Side-chain swaps in a minibinder for a Vibrio RNA-binding protein

The target, an RNA-binding protein from Vibrio or one domain of it: MTPQTKSFLNHYLFALNENLRRRYTSFSADYFCSTEKDANTCADLVVKGEKTATCSLKYWYDVANEPVPTVGHLQVVLNWQGEPQCIIETTEVFEIPFNAMTEEFAFQEGEGDKSLDHWKMSHRDFFEKECQQENIEFDDTMMLVCERFKKVYP

The starting minibinder, 74 residues long: GIEFDFRELPRRKQRELRRKVRKEFGKDSPFIVQFKYKMDEDGDLYLQVDLRNVPEENVEDVLEFIKEFVEENQ

The site takes in the target's N-terminal residues M1 to K6, a strand and loop from F27 to S34, the stretch from W60 to E66, nearby L78 and W80, and a helix bearing E130, Q133 and E134. Every structure and binding outcome here is computed from modelled interfaces, and none is measured.

Q: Binder R15 sits in the first helix, with no contacts to assign because the starting design has no reliable placement on the target. Is binding preserved in the R15L variant?

A: No, predicted binding is reduced. The placement stays uncertain, so contacts cannot explain the loss.

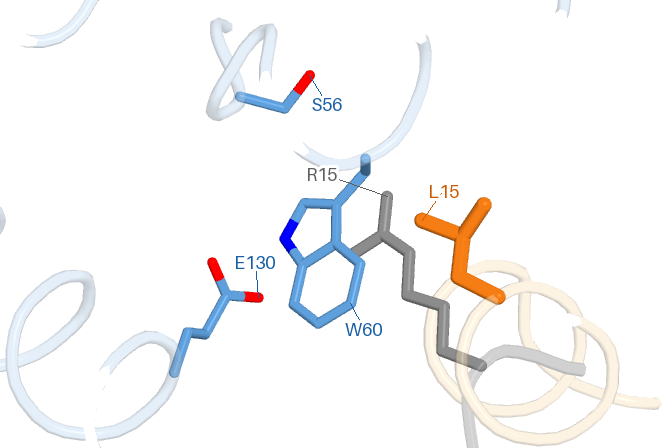
R15L, with the old side chain in gray, the new one in orange, and target S56, W60 and E130 in blue. The close-ups each come from a single predicted structure, whose polar contacts are dashed; a bond that most other predictions lack is treated as absent in the text.

Q: Would R15Y, with an aromatic ring at the same position, outcompete the starting design?

A: Plausibly not; they look evenly matched in the prediction. Neither docks in a definite way, and arginine stays.

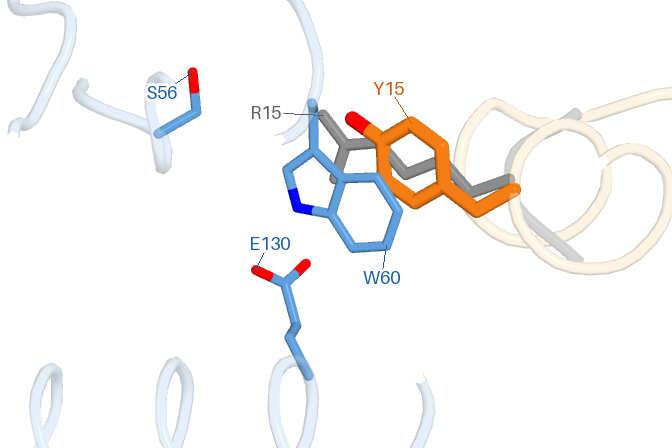
R15Y with target S56, W60 and E130.

Q: How does R15Q, a swap to a neutral amide, affect affinity?

A: Predicted affinity decreases. Again there is no dependable complex from which to read a cause.

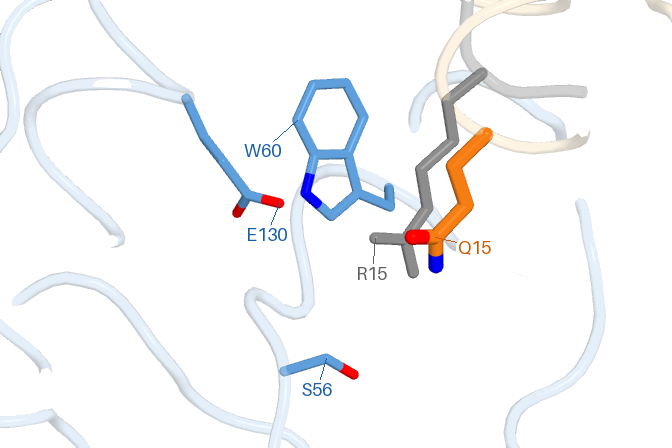
R15Q with target S56, W60 and E130.

Q: Binder R19 lies a helical turn further on, its partners equally uncertain. Is binding preserved in R19Y?

A: No, it is predicted to weaken. The binder still finds no settled position, leaving the reason open.

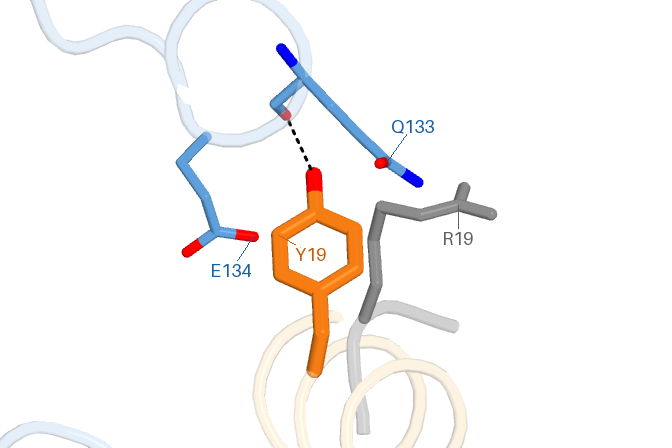
R19Y with target Q133 and E134.

Q: Would R15M, which keeps a long flexible side chain without the charge, outcompete the starting design?

A: No, it would be expected to lose. Its docking is too uncertain to say why, and the starting design remains the current lead.

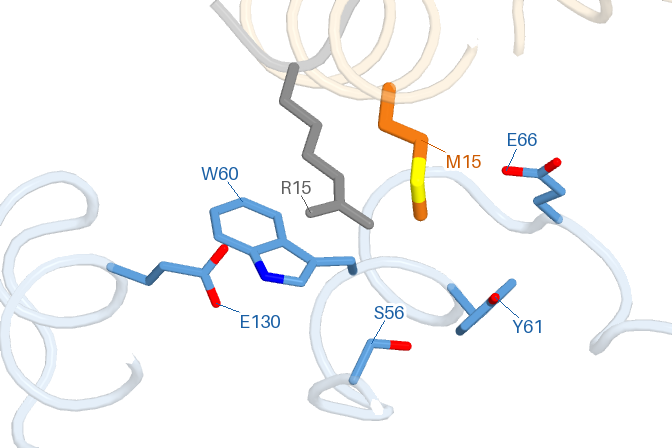
R15M with target S56, W60, Y61, E66 and E130.

Q: Binder R7, also without defined partners, is in the loop before the first helix. What does R7V do to affinity?

A: Predicted affinity increases, and this variant becomes the current lead. The binder now takes a defined position, with a hydrogen bond between the backbones of its V7 and target M1. Valine favors an extended main chain, which may suit this pairing.

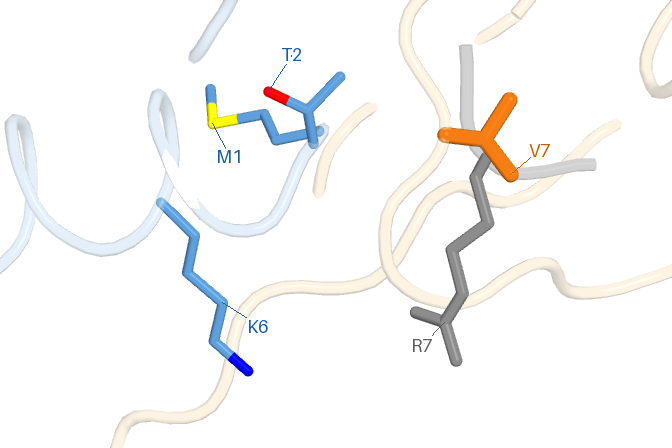
R7V with target M1, T2 and K6.

Q: In the same loop, binder E8 rests against target M1, T2, A29 and L78. Is binding preserved in E8L?

A: Yes, predicted binding is essentially preserved. Leucine touches target M1, T5 and A29, and binder R12 gains a hydrogen bond to target Y31. However, binder F6 leaves target P3, and binder V7 and Q34 lose their bonds to the backbone of target M1 and A64. Gains and losses may cancel, and the swap is not kept.

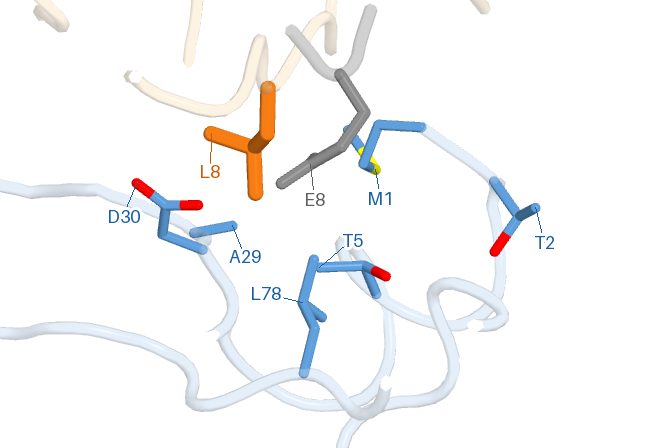
E8L with target M1, T2, T5, A29, D30 and L78.

Q: Binder R18, in the first helix, has no consistent target partner in the current lead. Would R18T outcompete that design?

A: No, it is predicted to lose by a wide margin, and the binder no longer docks reliably. No direct contact accounts for this, though threonine's branched side chain may unsettle the helix.

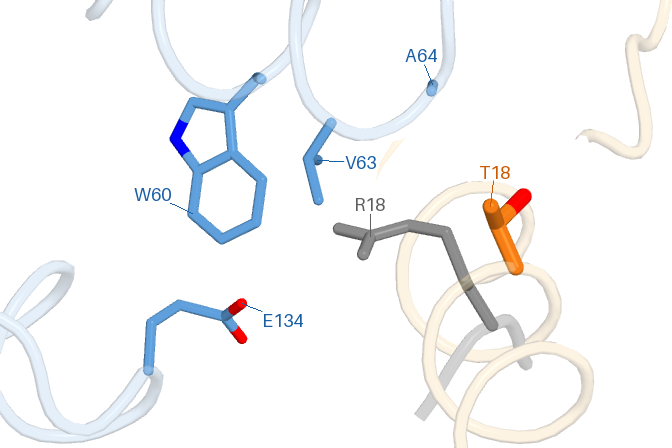
R18T with target W60, V63, A64 and E134.

Q: Binder R11, early in that helix, lies against target D30, bonds to it through its own backbone, and hydrogen-bonds to target Y61. How does R11K affect affinity?

A: Computed affinity rises sharply, and R11K joins R7V in the current lead. Lysine keeps the contacts with target D30 but drops the bond to Y61. Binder R12 now hydrogen-bonds to target Y31 and leans on W80, while binder R19 meets target E134. The slimmer side chain may let the helix seat better.

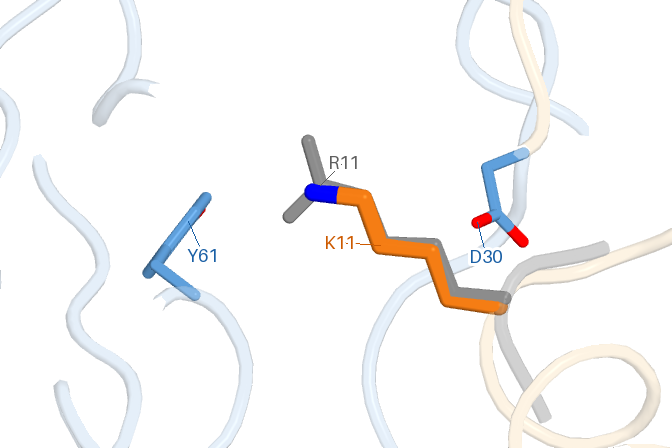
R11K with target D30 and Y61.

Q: Binder R15 now lies against target W60 and forms a salt bridge with target E130. Is binding preserved with R15Y in this setting?

A: No, predicted binding is greatly reduced, and the placement becomes uncertain. Tyrosine cannot make the salt bridge, which probably matters. A swap that looks neutral in a poorly docked design can be costly once there are contacts to lose.

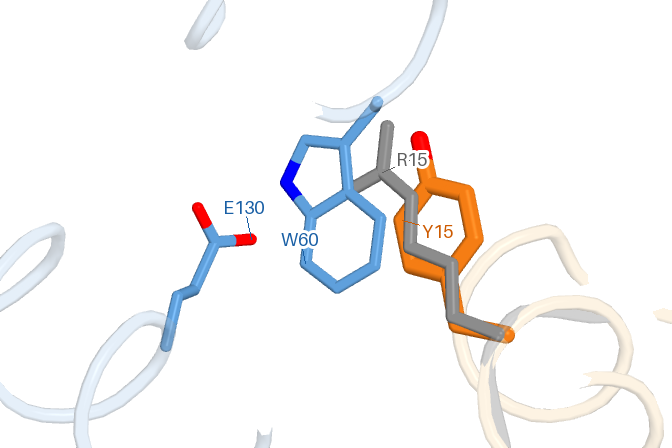
R15Y with target W60 and E130.

Q: Binder V7 pairs its backbone with that of target M1. Would V7P outcompete the current lead?

A: No, the prediction has it losing. Proline makes no lasting target contact. Binder Q34 gains contact with target E66, but binder F6 loses its packing with target P3, and binder E8 its packing with target T2 and bond to T5. Proline's rigid ring and missing amide hydrogen likely disrupt the pairing.

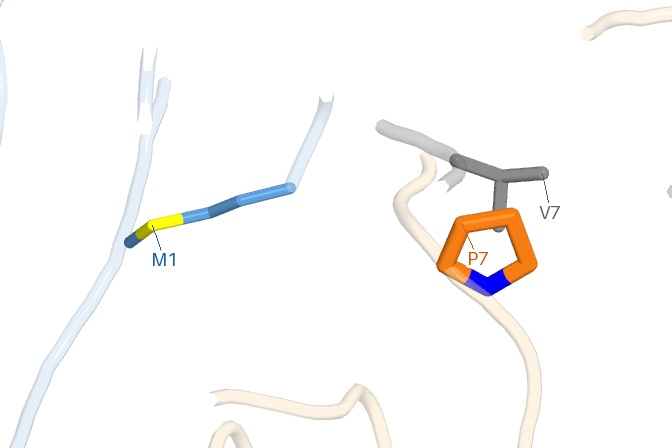
V7P with target M1.

Q: What happens to affinity when V7Y puts a large aromatic residue at that same loop position beside target M1?

A: Modelled affinity decreases. Tyrosine only grazes target M1, and the backbone bond is gone. Its bulk may keep the loop from lying as it does with valine.

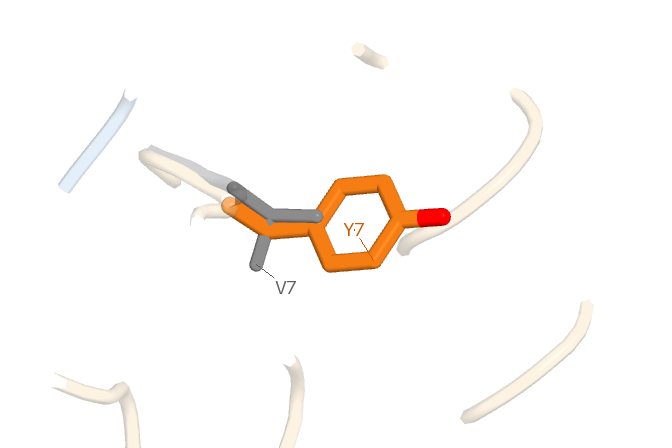
V7Y, with no target residue near enough to be drawn.

Q: Binder F35, in the second strand, hydrogen-bonds through its backbone to target E66. Is binding preserved in F35A?

A: No, predicted binding falls steeply. Alanine holds no steady contact, the salt bridge from binder R22 to target E134 disappears, and binder E8 shifts its bonding at target T2 and leaves A29. Since alanine has the same backbone, the ring probably supports the fold that presents these groups.

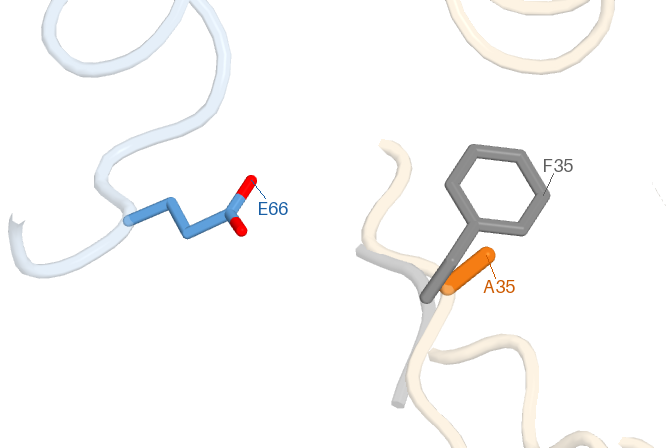
F35A with target E66.

Q: Binder R22 makes its salt bridge to target E134 from the first helix. Would R22W outcompete the current lead?

A: No, it is expected to lose heavily, with no trustworthy docking left. A bulky neutral ring is presumably a poor partner for this acidic part of the target.

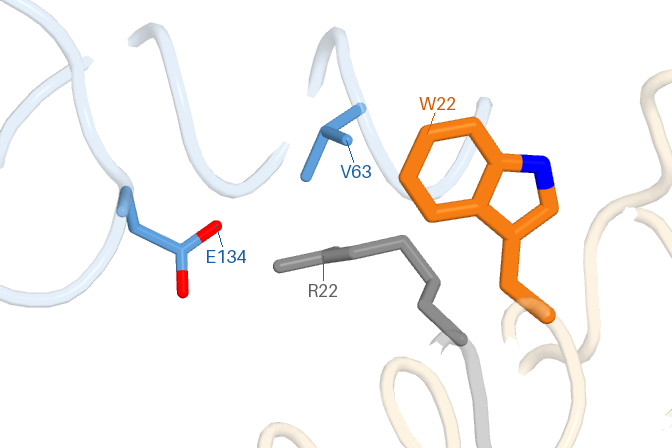
R22W with target V63 and E134.

Q: In the current lead, binder R18 forms a salt bridge with target E66. How does R18L affect affinity?

A: Predicted affinity drops greatly. Leucine nestles against target V63 and A64, and binder D44 gains a salt bridge with target K6. But binder R12 leaves target W80, and binder E8 loses its bond to the target's T2 backbone and its contact with A29. Hydrophobic packing apparently cannot replace the charge pair.

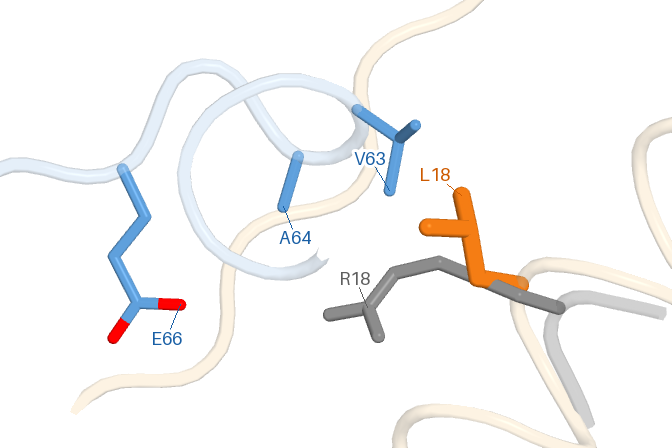
R18L with target V63, A64 and E66.

Q: Is binding preserved when R18T replaces that same partner of target E66 with a small polar residue?

A: No, computed binding is much weaker, and the binder has no clear position. Leucine suits helices and also fares badly, so the loss of arginine's reach and charge seems a better explanation than helix disruption alone.

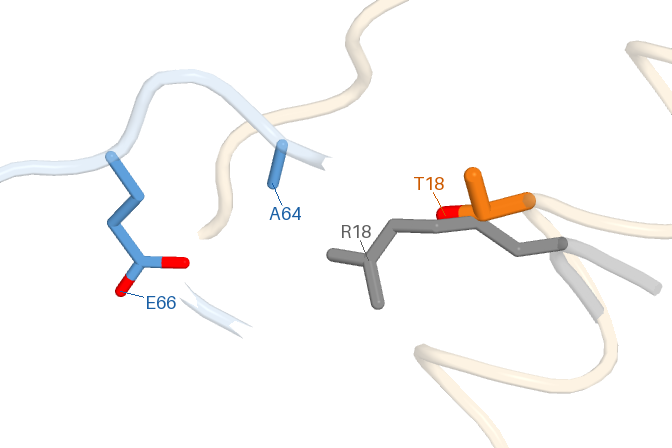
R18T with target A64 and E66.

Q: Would V7D, placing a negative charge where the binder's backbone meets target M1, outcompete the current lead?

A: No, it is predicted to fall far behind. Aspartate touches target T2, without the bond to M1. Binder R12 and Y37 gain bonds to the backbone of target C33 and M1, respectively, but binder F6 and E8 lose the same contacts as with proline. Aspartate seems to pull the loop out of register.

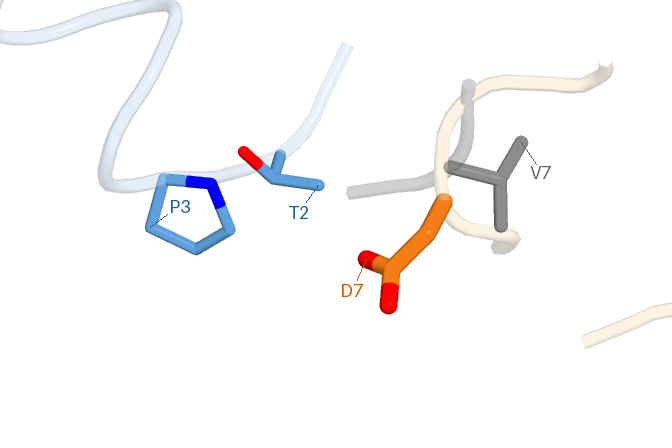
V7D with target T2 and P3.

Q: Binder F6, in that loop, rests on target P3. What is the effect of F6N on affinity?

A: Predicted affinity increases greatly, and the swap is kept. Asparagine still touches target P3 and adds a hydrogen bond to target K6, which also gains salt bridges from binder D5 and D44. Binder E8 gives up its contacts with target M1 and T5. A small polar side chain likely lets this network gather around the lysine's charge.

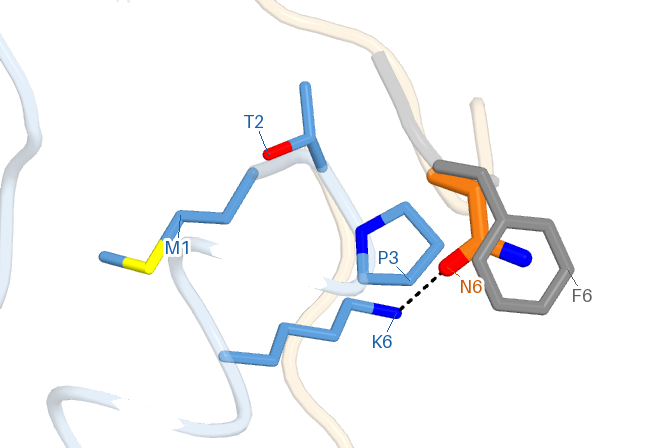
F6N with target M1, T2, P3 and K6.

The best design overall is R7V+R11K+F6N, which has a confidently modelled interface and is predicted to bind far better than the start: GIEFDNVELPKRKQRELRRKVRKEFGKDSPFIVQFKYKMDEDGDLYLQVDLRNVPEENVEDVLEFIKEFVEENQ

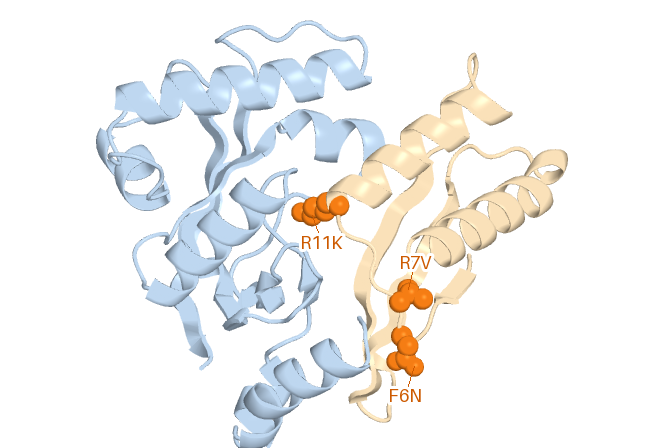
The whole final complex, with the target pale blue, the binder pale orange and the side chains changed by F6N+R7V+R11K as orange spheres.

So what does this target want? At its N-terminus, the predictions favor a binder loop with a small polar residue at position 6, acidic D5 joining the third strand's D44 around target K6, and valine at 7 for backbone pairing with target M1. Arginine, proline, tyrosine and aspartate all do worse at 7, while position 8 tolerates leucine in the setting tested.

Along the binder's first helix, they favor long, positively charged side chains: K11 rather than arginine against target D30, R12 at target Y31 and W80, R15 at target W60 and E130, R18 at target E66, and R19 and R22 at target E134. None of the neutral swaps tried at binder positions 15, 18, 19 or 22 improves predicted binding, and those that remove an established salt bridge are the ones most clearly to avoid.

In the modelled strands, binder I32 and Q34 meet the target's A64 to E66 stretch, while binder Y37, M39 and L45 offer hydrophobic surface to target F27, though no swap tests these. At binder position 35, the predictions favor keeping phenylalanine over trimming it to alanine, even though its bond to the target comes from the backbone.